# Antibody variants against a Sphingobacteriaceae pentapeptide repeat-containing protein

Target sequence: MFHTCELKEVDFEQCNLTQSIFDNCNLLNSKFFHSVLEKVDFRTAYNYSIDPDNNKLKKAKFSLIGLPGLLEKYNIDIS

Starting antibody Fv, with heavy and light chains each numbered sequentially: VH: QVQLVESGGGVAQPGRSLRLSCAASGFTFSTGATHWVRQAPGKGLEWVAGIRNNNGKKYYTDSVKGRFTISRDNSRSTLYLDINSLRAEDTAVYYCARLQAGPGGLLEALWGLGTLVTVSS VL: DIQVTQSPSSLSAFVGDRVTITCRASQGVLELLNWYQQKPGRAPKLLISSANKLQRGVPSRFTASGSGTHFTLTISSLQPEDFATYYCQQFSFYTFGAFGGGTKVDIK

All structures and outcomes here are computed rather than measured, with each change judged at the predicted interface.

## Light F93Y

Light F93 lies in CDR-L3 and has no assignable contacts, because the starting design cannot be placed reliably on the target. Does light F93Y confer improved predicted recognition?

No, predicted recognition worsens. The placement stays uncertain, so no contact explains why the added hydroxyl is unfavorable. The starting design remains the current lead.

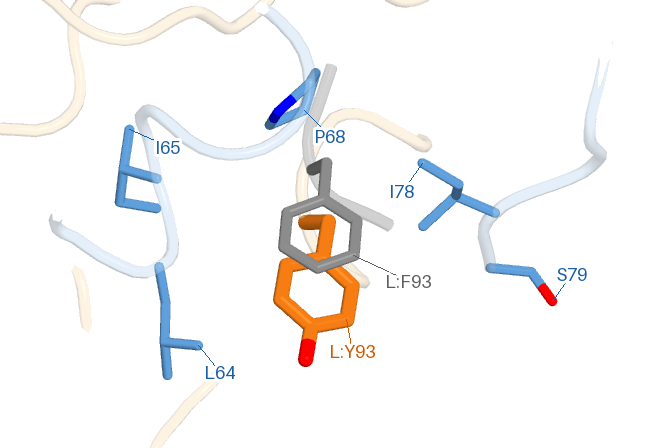
Light F93Y near target L64, I65, P68, I78 and S79, with the old side chain gray, the new one orange and target residues blue. The close-ups each come from a single predicted structure, whose polar contacts are dashed; the discussion ignores those that don't recur across predictions.

## Heavy K57Y + P103Y

Heavy K57 in CDR-H2 and heavy P103 in CDR-H3 also lack known partners. Is replacing both with tyrosine expected to improve binding, or is it a liability?

It's a predicted liability and is dropped. The variant gives up a positive charge and a rigid proline without settling on the target, and the two effects cannot be separated.

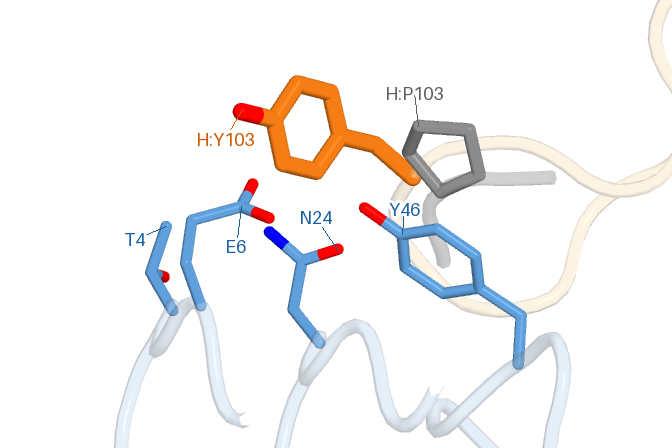
Heavy P103Y with target T4, E6, N24 and Y46.

## Heavy Y59N

Heavy Y59, in CDR-H2, has no dependable contacts in the current lead. Can heavy Y59N be regarded as beneficial for engagement of the target?

No, it is computed to be detrimental, and tyrosine stays. Asparagine is polar but much shorter. With neither design firmly positioned, the cause is unclear.

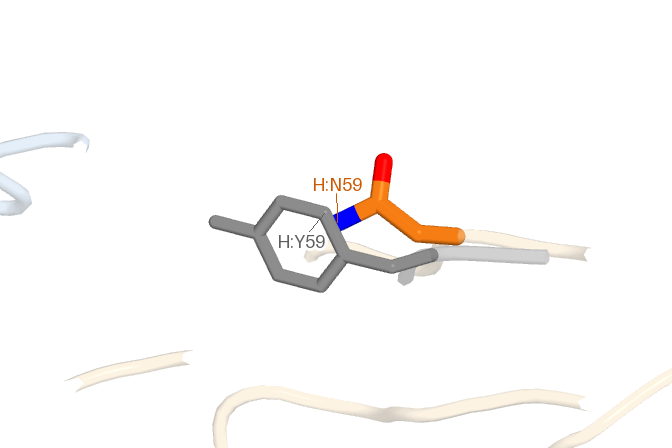
Heavy Y59N, with the old binder laid onto the new pose and no target residue close enough to draw.

## Heavy A101G

Heavy A101 sits in CDR-H3, with its contacts likewise unresolved. How would you characterise the impact of heavy A101G on the bound state?

The modelled bound state is destabilised, so alanine is retained. Glycine removes a methyl group and may loosen the loop, but there is no trustworthy complex against which to check that idea.

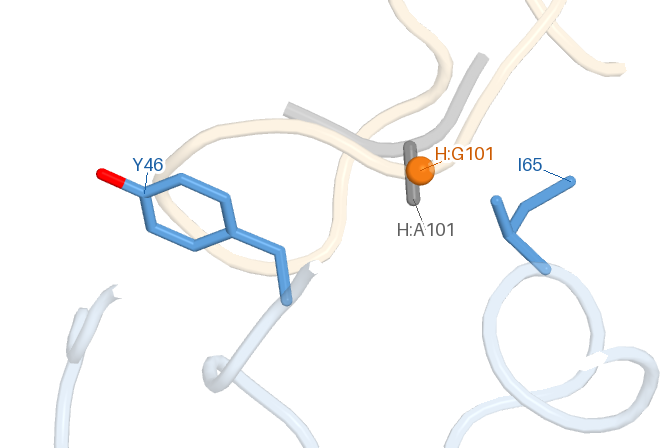
Heavy A101G with target Y46 and I65.

## Heavy F29Y

Heavy F29 belongs to CDR-H1 and has no established target partner. Does heavy F29Y improve predicted recognition?

Yes, predicted recognition improves, and this variant becomes the current lead. The antibody now takes up a credible position, with heavy Y29 just brushing E72 on a target helix. So faint a contact hardly explains the gain; the hydroxyl may instead influence how the loop sits.

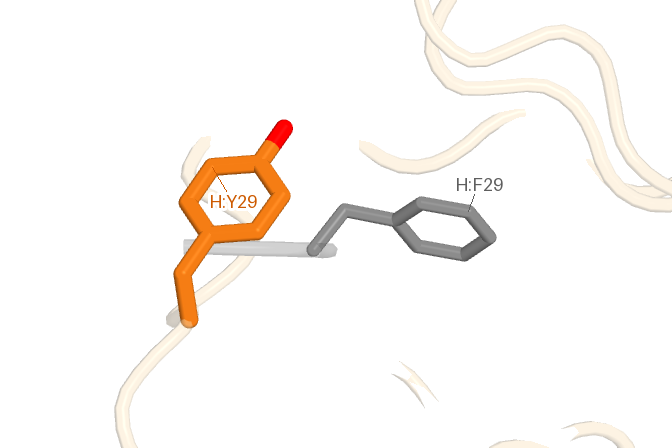
Heavy F29Y, with the old binder laid onto the new pose and no target residue near enough to show.

## Heavy K57R + Y59K

In the current lead, heavy K57 forms a salt bridge with target D77, and heavy Y59 hydrogen-bonds to the same loop residue. Should heavy K57R + Y59K improve binding, or is it a liability?

It's a liability in the prediction and is not kept. The antibody loses its defined position. Two positive side chains might seem ideal beside an aspartate, but the result suggests that reach and geometry matter as well as charge. Either change could be responsible.

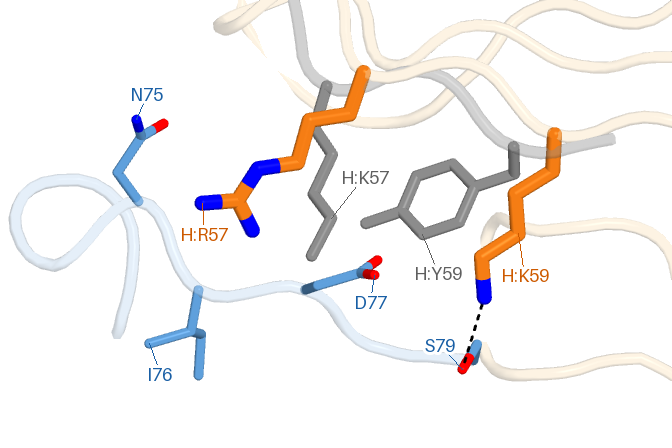
Heavy K57R + Y59K with target N75, I76, D77 and S79.

## Heavy T31V + G104H

Heavy T31 in CDR-H1 rests against target P68, while heavy G104 in CDR-H3 hydrogen-bonds through its backbone to target N24. Can heavy T31V + G104H be considered beneficial for engagement?

Yes, the predicted benefit is large, and both changes enter the current lead. Heavy V31 lies against target P68 and E72. Heavy H104 keeps the backbone bond and adds a side-chain hydrogen bond and close contact with target N24.

Elsewhere, heavy A101 gains contact with target I65, and light Y94 with target P68. Heavy G105 loses a backbone bond to target T44, and light F91 leaves target I65. Valine plausibly suits the helix's nonpolar surface, and histidine can both cover and bond to an asparagine, but neither can be credited alone.

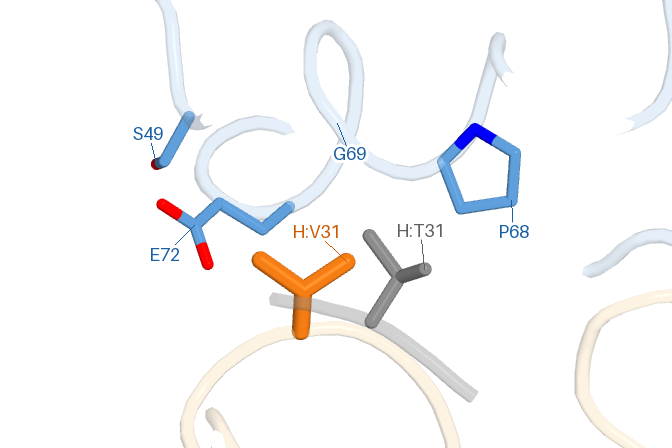
Heavy T31V with target S49, P68, G69 and E72.

## Heavy N54S

Heavy N54, in CDR-H2, leans on target E72 and hydrogen-bonds to its backbone. What does heavy N54S do to the bound state?

The computed bound state is destabilised, and asparagine stays. Serine bonds to the side chain of target E72, giving up the backbone bond and the packing. The heavy G32 backbone also gains a bond to target E72, and heavy R52 meets target N75. These additions apparently cannot replace the fit of the longer amide.

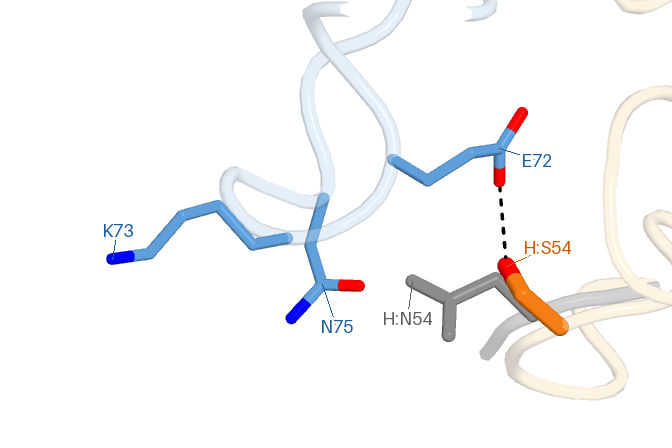
Heavy N54S with target E72, K73 and N75.

## Heavy L106F

Heavy L106, in CDR-H3, only grazes target I65. Does heavy L106F confer better predicted recognition?

No, predicted recognition worsens sharply, and the change is discarded. Phenylalanine makes the same marginal contact, so the contacts do not account for the drop. The ring may be hard to accommodate within the antibody's own loops.

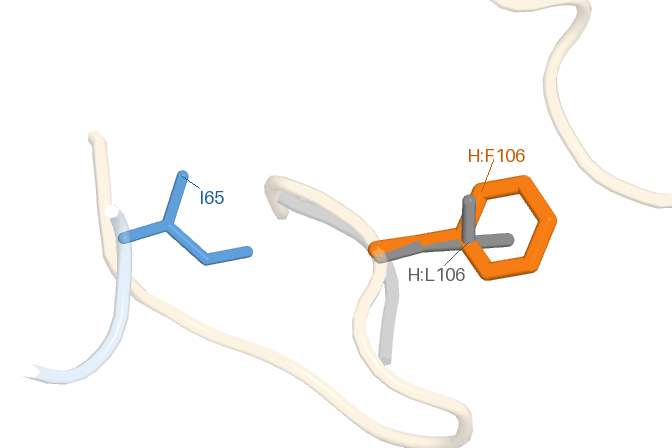
Heavy L106F with target I65.

## Heavy G102V + light S92N

Heavy G102 in CDR-H3 skims target Y46. Light S92 in CDR-L3 hydrogen-bonds to the backbone of target I78 and sits against target S79. Is heavy G102V + light S92N expected to improve binding, or is it a liability?

It's a major predicted liability, and the current lead stands. The variant no longer has a reliable placement. Both changes enlarge small residues: valine could restrict the loop's backbone, and asparagine could crowd the end of the target chain. Their shares of the loss are unknown.

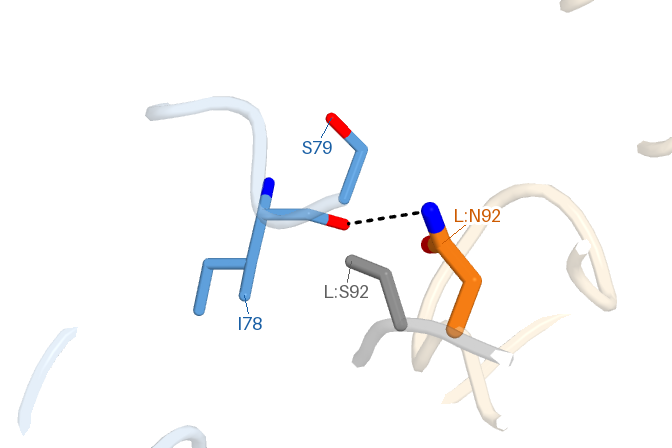
Light S92N with target I78 and S79.

## Heavy F27S + light Y94I

Heavy F27 in CDR-H1 lightly touches target L28 and N47, while light Y94 in CDR-L3 presses against target P68 and I78. Can heavy F27S + light Y94I be regarded as beneficial for engagement?

No, the pair is predicted to be detrimental and is set aside. Heavy S27 retains only a faint contact with target L28, and light I94 merely brushes target I76, D77 and I78. Light F93 also loses its hold on target L64 and I78, although heavy R52 gains contact with target N75. Thinner coverage of the nonpolar patch is a likely cause, but removing the heavy-chain ring may matter too.

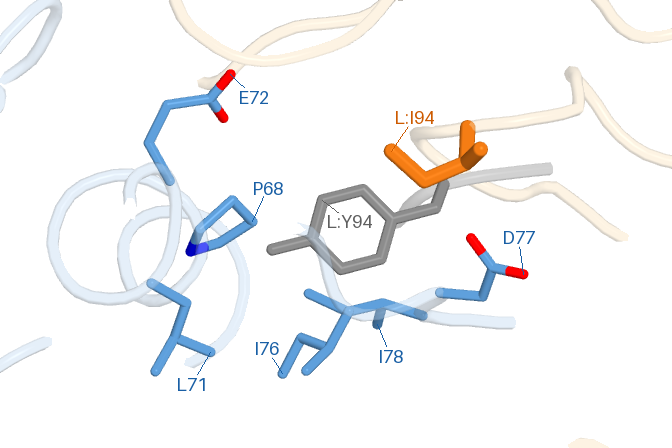
Light Y94I with target P68, L71, E72, I76, D77 and I78.

## Heavy S30E + P103D

Heavy S30 in CDR-H1 is in marginal contact with target E72, and heavy P103 lies against target Y46. How would you characterise the impact of heavy S30E + P103D on the bound state?

The modelled bound state is strongly destabilised, and neither change is kept. The antibody's position becomes uncertain. Glutamate may be repelled by target E72, while aspartate gives up proline's rigidity and nonpolar surface. Either or both could explain the result.

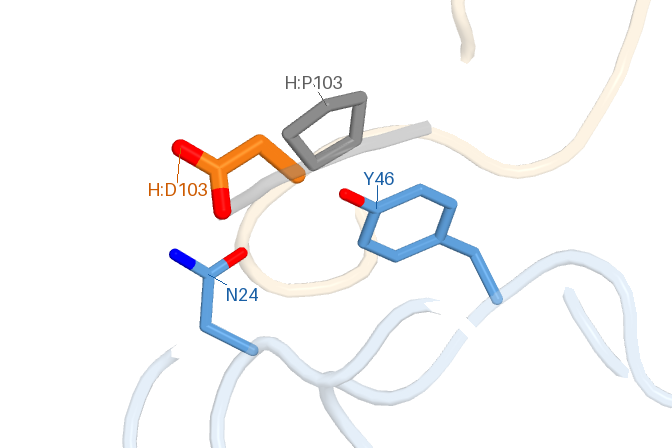
Heavy P103D with target N24 and Y46, the variant laid onto the earlier design's pose.

## Heavy T28L

Heavy T28, in CDR-H1, hydrogen-bonds to the backbone of target N47. Does heavy T28L confer improved predicted recognition?

Yes, predicted recognition improves, and the change joins the current lead. Leucine cannot make that hydrogen bond and only just reaches the target's own L28. These contacts leave the gain unexplained, though a different seating of CDR-H1 is possible.

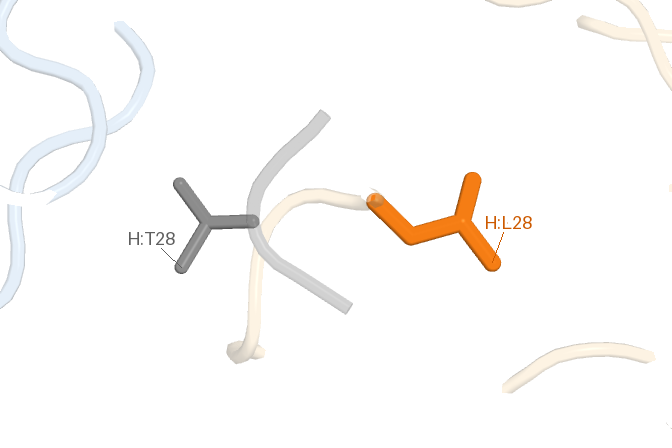
Heavy T28L, with the old binder laid onto the new pose and no target residue within drawing range.

## Heavy P103K

Heavy P103 still rests on the target's Y46. Should heavy P103K improve binding, or is it a liability?

It's a predicted liability, so proline remains. Lysine keeps the contact with target Y46, but heavy N54 loses a hydrogen bond to target N75. Proline may help hold the loop in shape. That would also fit the tyrosine and aspartate variants, although each carried a second change.

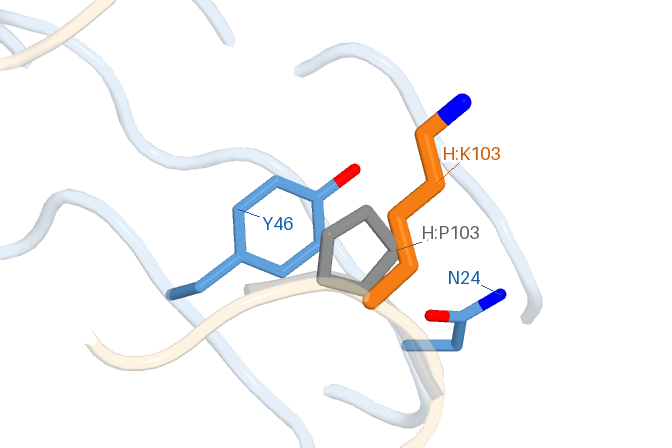
Heavy P103K with target N24 and Y46.

## Heavy Y59F

Heavy Y59 donates a hydrogen bond to target D77. Can heavy Y59F be considered beneficial for engagement?

No, it is computed to be detrimental and is not adopted. Without the hydroxyl, the ring has no consistent target contact. CDR-H1 contacts also shift: heavy L28 settles against target L28, N47 and S49, while heavy Y29 loses the packing it has by now with target N47 and Y48, and its bond to the latter's backbone. The hydroxyl probably helps anchor the antibody, consistent with the unfavorable variants carrying asparagine or lysine here.

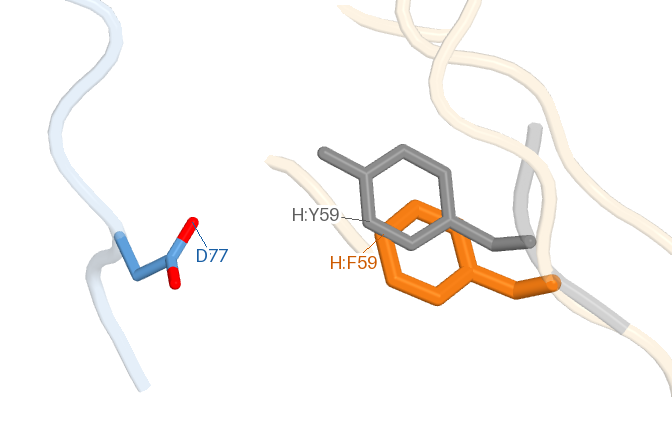
Heavy Y59F with target D77.

## The resulting design

The best design overall carries heavy T28L + F29Y + T31V + G104H and an unchanged light chain. It is predicted to engage the target far better than the starting design, with moderate confidence in the modelled interface.

Final sequence: VH: QVQLVESGGGVAQPGRSLRLSCAASGFLYSVGATHWVRQAPGKGLEWVAGIRNNNGKKYYTDSVKGRFTISRDNSRSTLYLDINSLRAEDTAVYYCARLQAGPHGLLEALWGLGTLVTVSS VL: DIQVTQSPSSLSAFVGDRVTITCRASQGVLELLNWYQQKPGRAPKLLISSANKLQRGVPSRFTASGSGTHFTLTISSLQPEDFATYYCQQFSFYTFGAFGGGTKVDIK

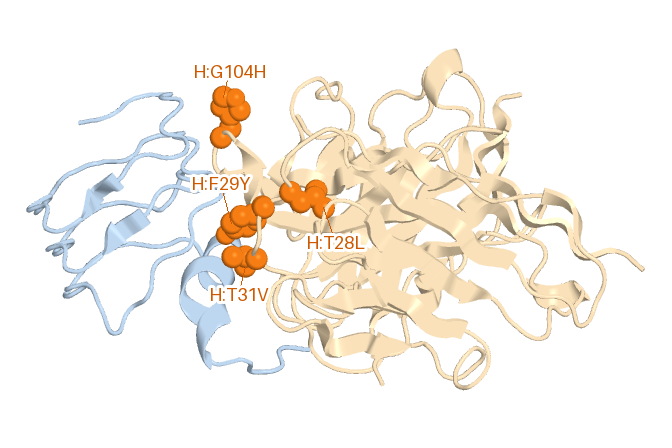
The whole final complex, with the target pale blue, the binder pale orange and side chains that differ from the start as orange spheres.

## What does this target want from a binder?

The predictions favor nonpolar and aromatic cover over target I65, P68 and I78. Heavy A101 and L107 meet target I65, heavy V31 meets target P68, and light F93 spans all three. Light Y94 adds contact with target I78, next to the small light S92 at target S79.

Around target E72, N75 and D77, they favor positive charges and hydrogen-bond donors of the right length. Heavy R52 forms salt bridges to both acids, heavy K57 and Y59 hold target D77, heavy N54 and N55 bond to target N75, and light Y94 bonds to target E72.

On the other target loops, the favored pairings are heavy Y29 with target N47 and Y48, heavy P103 with target Y46, and heavy H104 with target N24. Leucine is preferred to threonine at heavy position 28, despite the lost hydrogen bond.

The predictions argue against shortening heavy N54, removing the hydroxyl of heavy Y59, replacing heavy P103 or putting phenylalanine at heavy position 106. Paired changes give weaker grounds for avoiding an acid near target E72, extra bulk at heavy G102 or light S92, and loss of the rings at heavy F27 or light Y94.